Client: A tryptophan lies on a helix at this site, with another two turns away. My target is a Sphingobium protein containing a DNA mimic DMP19 C-terminal domain, and I have a 94-residue minibinder for it.

Target: MQQDYWQMIEPFWEAIKVNENGEAYLASVADIPTALVQLHATHLAQSEICNGGFAQFFQNYGGVLAPEAAAGFAAMGMASTAKILAEASQMLGTPYPRDWRTRHTQLDAIPVEKFDRPDSQFYDLIETEADGFQRAANRFAQKWRQQGPA

Starting binder: DDDDDDDDDREERFEEIKERFKKRLEKYLEAIEYLLKENPNEELEKIYRALLRLYDKATSVDYDDIEDFFKEFSALYLEYNYLAWKLENFLEEQ

The two are predicted to dock like this:
């Protein structure tokens, strides 16, 4: 039986508005515990980056949650993964553009090969740092469960 | 003028983004084909067909339509991600 973090984020899958705009995303997570927001963000970010690289992740509407994903990786003990994600995100501007059109415009100005090294580093770190993402995320979810709702 | 040069460079990068995306769609389609062989699923088949339509459009979509194109892809990816995780957990519990 897989003890997995998915069970913690599945109830929020529809409630978190990833496929709209930055304001809708932020409003949708405002009353969700930070740990769950971060867990959801790391799950989606690693899935999209591992399937399509940073360029694809930033091009997708899911790119809206890059800041929460970076914070989440750091919180689960994947500080090097968090750093790579944060540095790649900074290529799109400071503050990070949550608006899809702004993000697309910034991304369109960056030669796609600029993401080759961050992609390679992420692919390695997601498998190796903190015993890999799956285990790090599961431990993070377990700690939150053991604290229990107030 | 500088605006004209920027437009030409932007068009070239835009075409590169579309080609990279099309190649990545091929990988998504292959992964879904594998899941469907192991776990026939009507909802996953609908996602597959929709992604195939996006694959066919990928090199012809223009700048005016690109936002709606990626909004559709992103929605399909969210549904795929949900279904793929559920199907993987089902297989592991056997």
């Amino acid at each position: 039986m897989q003890q997995d973090y998915w069970q913690m984020i599945e109830p929020f899958w529809e409630a978190i508005k990833v496929n709209e705009n930055g304001e809708a995303y932020l409003a949708s997570v405002a009353d969700i515990p930070t740990a769950l927001v971060q867990l959801h963000a790391t799950h989606l970010a690693q899935s999209e980056i591992c399937n399509g690289g940073f360029a694809q992740f930033f091009q997708n509407y899911g790119g809206v949650l890059a800041p929460e994903a970076a914070a989440g990786f750091a919180a689960m003990g994947m500080a090097s993964t968090a750093k790579i994600l944060a540095e790649a995100s900074q290529m799109l501007g400071t503050p990070y553009p949550r608006d899809w059109r702004t993000r697309h415009t910034q991304l369109d100005a960056i030669p796609v090969e600029k993401f080759d090294r961050p992609d390679s580093q992420f692919y390695d770190l997601i498998e190796t740092e903190a015993d890999g993402f799956q285990r790090a995320a599961n431990r993070f979810a377990q700690k939150w469960r053991q604290q229990g709702p107030a | 003028d500088d605006d004209d040069d920027d437009d030409d460079d932007r068009e070239e990068r835009f075409e590169e983004i579309k080609e990279r995306f099309k190649k990545r769609l091929e990988k998504y389609l292959e992964a879904i084909e594998y899941l469907l062989k192991e776990n026939p699923n009507e909802e996953l088949e609908k996602i597959y067909r929709a992604l195939l339509r996006l694959y066919d459009k990928a090199t012809s979509v223009d700048y005016d339509d690109i936002e709606d194109f990626f909004k559709e892809f992103s929605a399909l990816y969210l549904e795929y991600n949900y279904l793929a995780w559920k199907l993987e957990n089902f297989l592991e519990e056997q």

Consultant: That is the target's Trp13, near Trp6. Your binder faces the site with helices 1 and 3. Nothing here is assayed; every structure and effect on binding is a model's prediction. Each variant makes swaps in the template, the best binder so far.

Client: After Arg24Lys and Asn81Phe, how well does it bind?

Consultant: Probably less well. On helix 3, Asn81 hydrogen-bonds to the target's His43 and Ser47; phenylalanine cannot, and rests against Ser47, Glu48 and Asn51. Lys24, on helix 1, gains a bond to target Asn51, but the binder shifts and sheds other contacts. The lost polar bonds may matter, though neither swap is isolated.

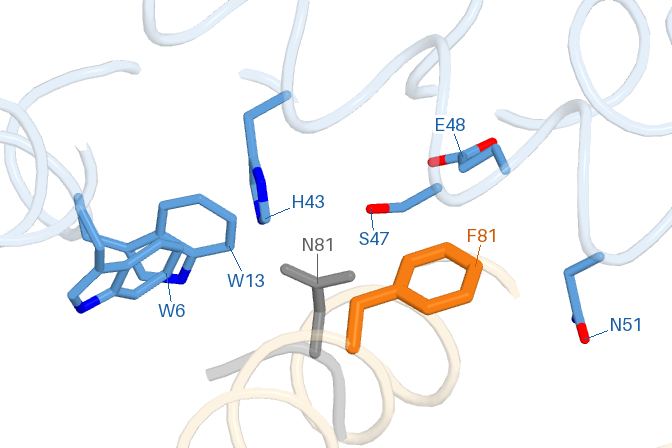
Asn81Phe beside target Trp13, His43, Ser47, Glu48 and Asn51, with the old side chain gray, the new one orange and target residues blue. Here and below, any dashes link polar atoms that lie close in one sampled model; the text follows the consensus of the predictions, so the two can differ.

Client: What do Glu16Leu and Phe73Arg do to binding?

Consultant: It is predicted to weaken. Glu16 only grazes the target, and leucine makes no lasting contact. Phe73 lies against target Asn60, while arginine hydrogen-bonds to it and reaches Gln56. The binder shifts, losing touch with target Val112, which may offset those gains.

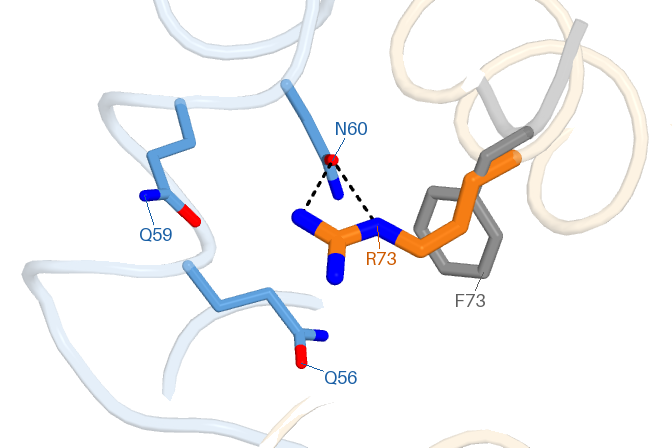
Phe73Arg with target Gln56, Gln59 and Asn60.

Client: How would you categorise Arg10Glu with Glu92Gln?

Consultant: Affinity-neutral, by prediction. Reversing the charge at position 10 removes a salt bridge to target Asp108, which therefore seems dispensable. Either residue at 92 only brushes target Gln2. The template stays.

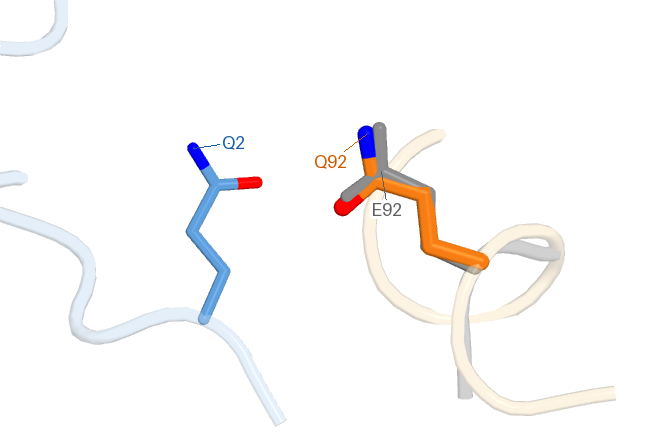
Glu92Gln with target Gln2.

Client: How does it bind after Arg13Leu, Glu67Ile and Leu78Met?

Consultant: Probably far less well, with no reliable placement on the target. In the template, Arg13 bonds to the backbone of target Asp108, Glu67 forms a salt bridge with Arg101, and Leu78 nestles among Trp13, Val18 and Leu44. Leucine and isoleucine cannot supply those polar links, but any of the swaps could be responsible.

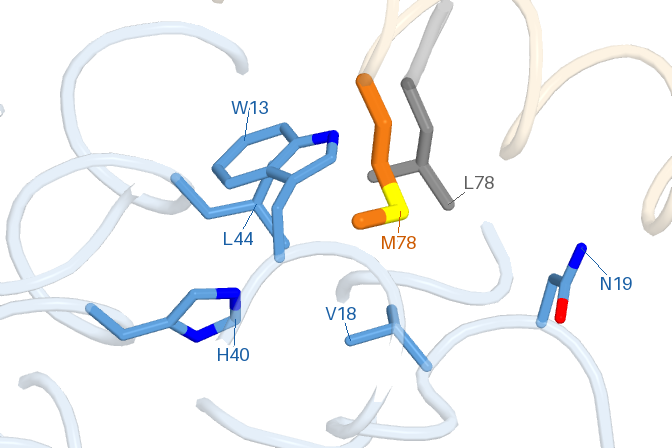
Leu78Met with target Trp13, Val18, Asn19, His40 and Leu44.

Client: What follows from Ser74Pro and Tyr82Asp?

Consultant: Much weaker predicted binding, and no trustworthy arrangement of the complex. Ser74 bonds to the backbone of target Tyr61; proline lacks the hydroxyl and may kink helix 3. Tyr82 covers target Trp6 and Trp13 and bonds to Glu10, whereas aspartate would bring like charges together. Either could suffice.

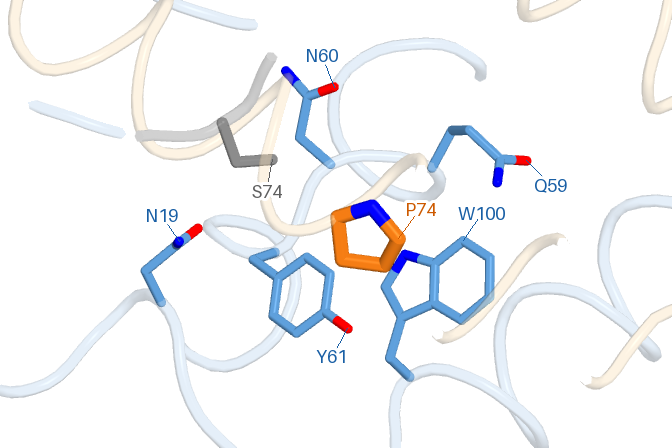
Ser74Pro, laid onto the template's pose, with target Asn19, Gln59, Asn60, Tyr61 and Trp100.

Client: Where do Arg20Met, Phe21Gln and Phe70Asp fall?

Consultant: Affinity-reducing, in the model. Phe70 rests on target Gln59 and Trp100, and the small, charged aspartate keeps only Trp100. Met20 loses arginine's contact with target Val112, while position 21 stays marginal. Losing the ring at 70 is one plausible cause.

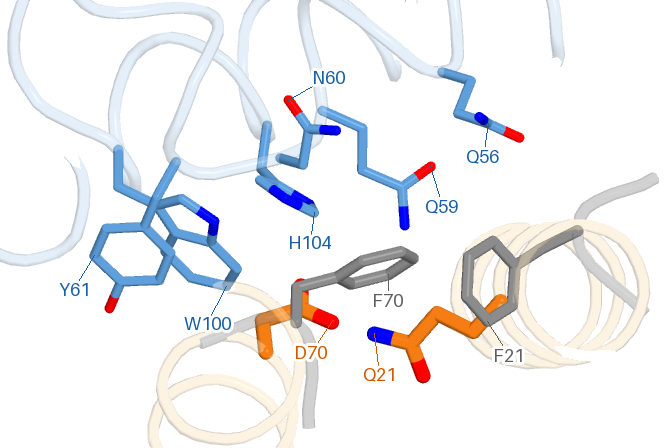
Phe70Asp and Phe21Gln with target Gln56, Gln59, Asn60, Tyr61, Trp100 and His104.

Client: How well does it bind with Phe73Tyr and Trp85Ser?

Consultant: Probably better, so this becomes the template. Trp85 lies across target Tyr5 and Trp6; serine keeps Trp6 and adds a hydrogen bond to His43. Tyr73 meets target Asn60 as phenylalanine does. The binder shifts, bringing its Asn89 onto Trp6, so a smaller residue at 85 may let helix 3 settle more favorably.

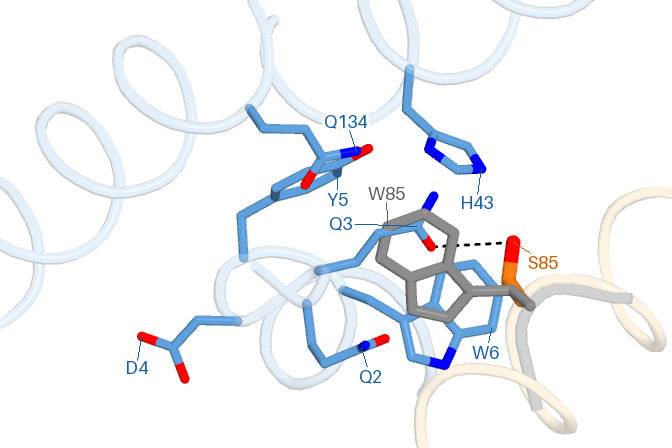
Trp85Ser with target Gln2, Tyr5, Trp6 and His43.

Client: What is the consequence of Phe70Ile and Glu92Gly?

Consultant: Binding is expected to weaken. Isoleucine still touches target Gln59 and Trp100, and glycine all but loses Gln2, so the contacts explain little. A branched side chain may fit tryptophan less well than a flat ring, or glycine may loosen the helix end.

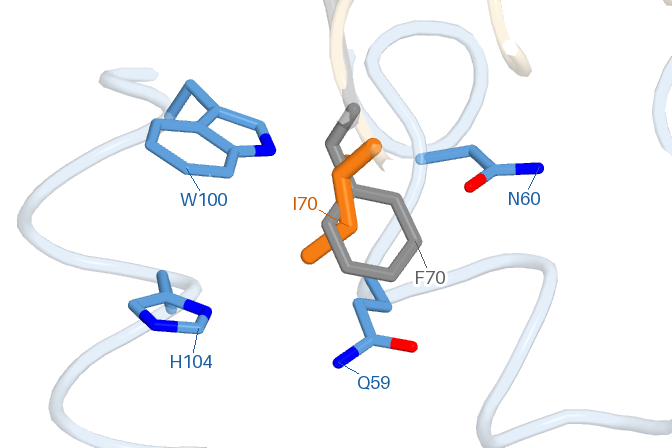
Phe70Ile with target Gln59, Asn60, Trp100 and His104.

Client: How do you class Tyr73Asn, Glu88His and Glu92Gln?

Consultant: As neutral for predicted affinity, leaving the template unchanged. Position 73 nearly lets go of target Asn60, 88 loses its bond to Gln3, and 92 withdraws from Gln2, while the binder's Glu93 picks up Gln7. The lost contacts appear minor, which suggests Ser85 matters more than Tyr73 in their shared gain.

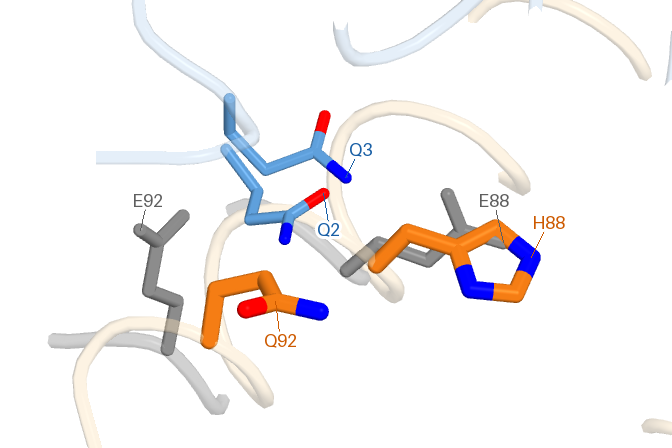
Glu92Gln and Glu88His with target Gln2 and Gln3.

Client: After Phe70Tyr and Asn81Tyr, how does it bind?

Consultant: Probably better, and both swaps carry forward. Tyr70 keeps the ring against target Gln59 and Trp100. Tyr81 trades asparagine's bonds to target His43 and Ser47 for bonds to Glu48 and Gln56, and lies along Trp13, Ser47 and Asn51. Its hydroxyl may suit this polar patch where phenylalanine's bare ring does not, though the accompanying swaps and templates differ.

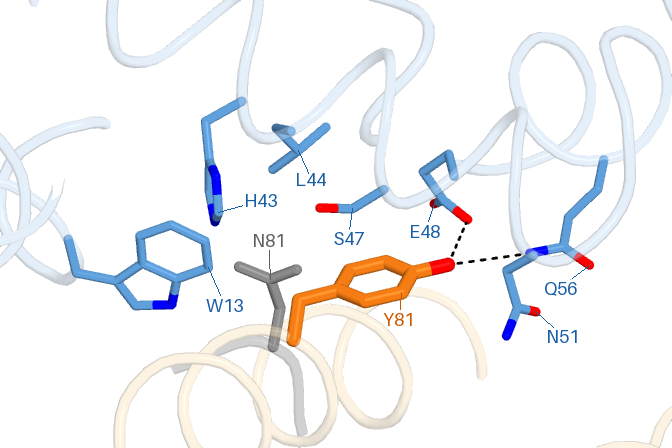
Asn81Tyr with target Trp13, His43, Ser47, Glu48, Asn51 and Gln56.

Client: What effect do Asp1Ser and Asn89Asp have?

Consultant: Essentially none on predicted binding, so the template stands. The binder's first residue has no stable contact either way, and aspartate at 89 sits against target Trp6 just as the similarly shaped asparagine does.

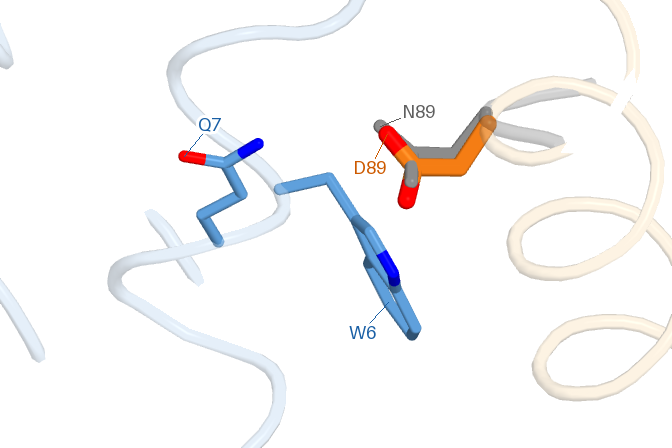
Asn89Asp with target Trp6 and Gln7.

Client: Which category fits Arg24Gln, Leu78Thr and Glu92Ser?

Consultant: Affinity-enhancing, by prediction, giving a new template. Leu78 touches target Val18, Asn19 and Leu44; threonine instead meets Trp13 and hydrogen-bonds to Asn19. Gln24 bonds to the side chain of target Asn51 rather than its backbone, and the binder's Arg20 now engages Asn51 too. Ser92 leaves the interface. The added polar links may explain the gain, which belongs to the swaps jointly.

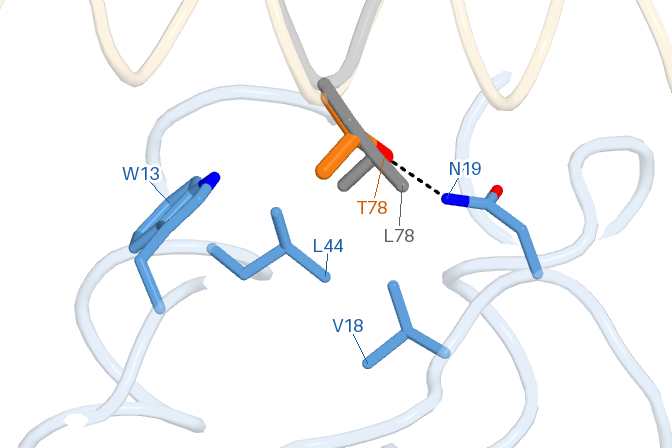
Leu78Thr with target Trp13, Val18, Asn19 and Leu44.

Client: How well does it bind after Arg20Tyr and Tyr82His?

Consultant: Probably far less well; the model cannot place it with confidence. Arg20 holds target Asn51 by backbone and side chain, which a rigid tyrosine may not manage. Histidine is smaller than Tyr82 and may fail to span target Trp6, Glu10 and Trp13. Both replacements of Tyr82 accompany steep predicted losses, though neither comes alone.

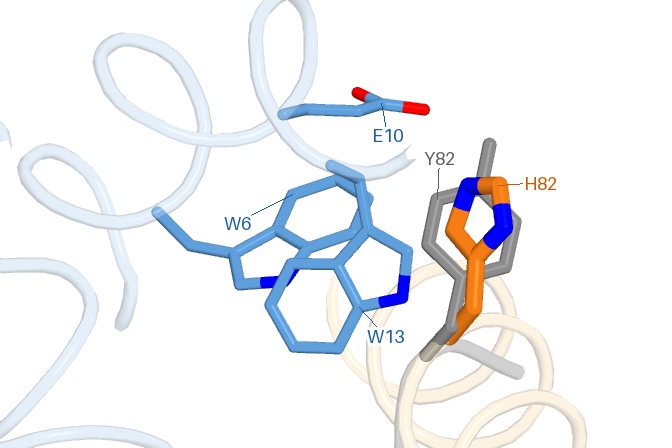
Tyr82His with target Trp6, Glu10 and Trp13.

Client: What do Glu67Trp and Thr78Val do?

Consultant: They weaken predicted binding. Tryptophan spreads over target Trp100, Arg101 and His104 but forfeits glutamate's salt bridge to Arg101. Valine matches threonine's shape and keeps target Trp13, yet cannot hydrogen-bond to Asn19. Extra nonpolar contact apparently fails to repay the lost polar pairing.

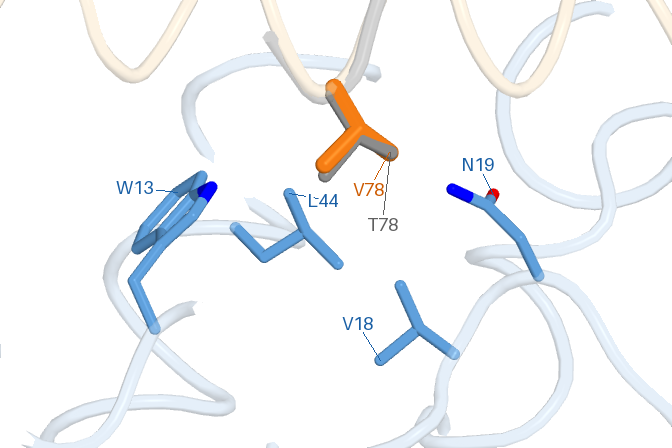
Thr78Val with target Trp13, Val18, Asn19 and Leu44.

Client: How would you categorise Lys86Ile with Asn89Asp?

Consultant: Strongly affinity-reducing, in the model. Lys86 forms a salt bridge with target Glu10, whereas isoleucine only leans on Trp6. The binder's Arg20 and Tyr81 also lose bonds to Asn51 and Glu48. Asp89 keeps its Trp6 contact and is tolerated in the earlier template, so the missing lysine is the likelier cause.

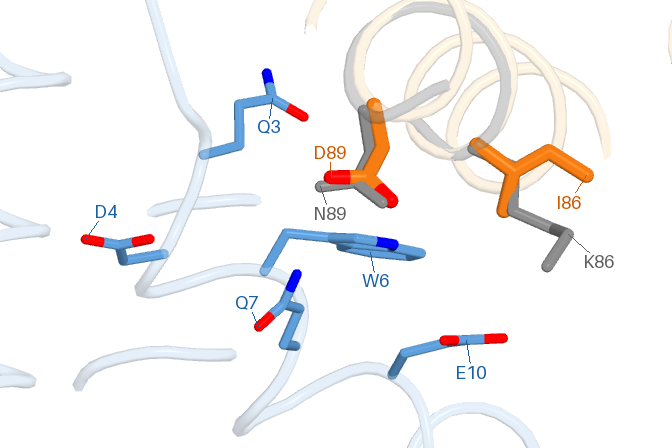
Asn89Asp and Lys86Ile with target Trp6, Gln7 and Glu10.

Client: And how does it bind after Gln24Asp and Tyr70Gln?

Consultant: Probably far less well. The shorter Asp24 hardly reaches target Asn51, losing the hydrogen bond. Gln70 keeps target Trp100 but exchanges Gln59 for His104, and the binder's Tyr77 leaves Gln56. Both swaps may contribute, although every variant without a ring at 70 fares worse.

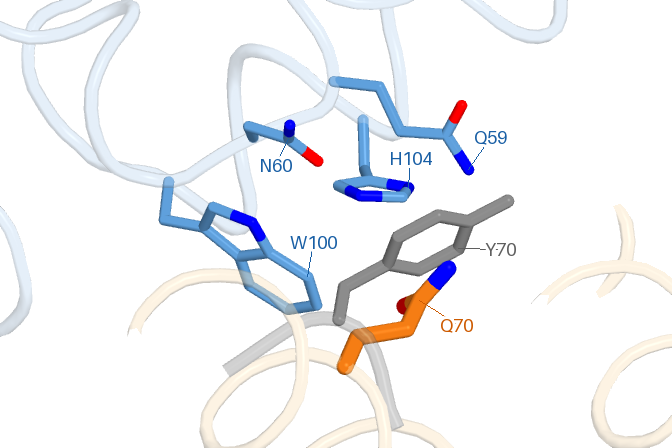
Tyr70Gln with target Gln59, Asn60, Trp100 and His104.

Client: Which design is best overall?

Consultant: The template carrying Arg24Gln, Phe70Tyr, Phe73Tyr, Leu78Thr, Asn81Tyr, Trp85Ser and Glu92Ser. It is predicted to bind far better than the start, with a confidently modelled interface.

Final binder: DDDDDDDDDREERFEEIKERFKKQLEKYLEAIEYLLKENPNEELEKIYRALLRLYDKATSVDYDDIEDFYKEYSALYTEYYYLASKLENFLSEQ

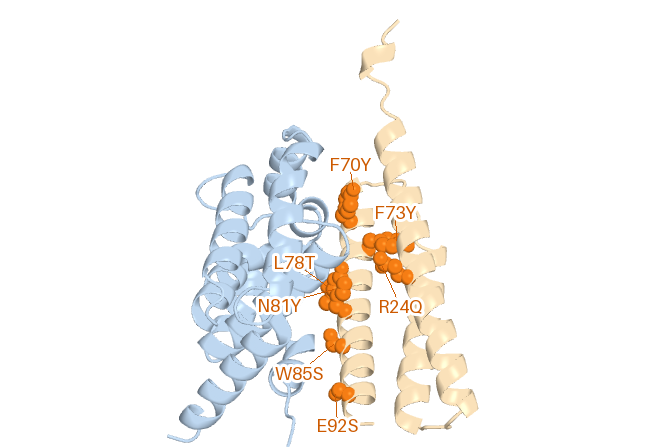
The final complex, with the target pale blue, the binder pale orange and side chains that differ from the start as orange spheres.

Client: So what does this target want from a binder?

Consultant: The predictions favor helix 3 carrying the interface with rings and well-placed polar groups. That means an aromatic at 70 against target Trp100, tyrosine at 81 reaching Glu48 and Gln56, and tyrosine at 82 spanning Trp6, Glu10 and Trp13. Small hydroxyl residues suit 74, 78 and 85, bonding to target Tyr61, Asn19 and His43. Glu67 and Lys86 supply the opposite charges to target Arg101 and Glu10, while Arg20 and Gln24 on helix 1 hold Asn51. Positions 1, 10, 73, 88 and 89 look more forgiving.

Most of this is inferred from swaps made together, but the predictions argue against removing the ring at 70, shrinking Tyr82, putting proline or glycine in helix 3, and trading the salt bridges at 67 and 86 for hydrophobic bulk.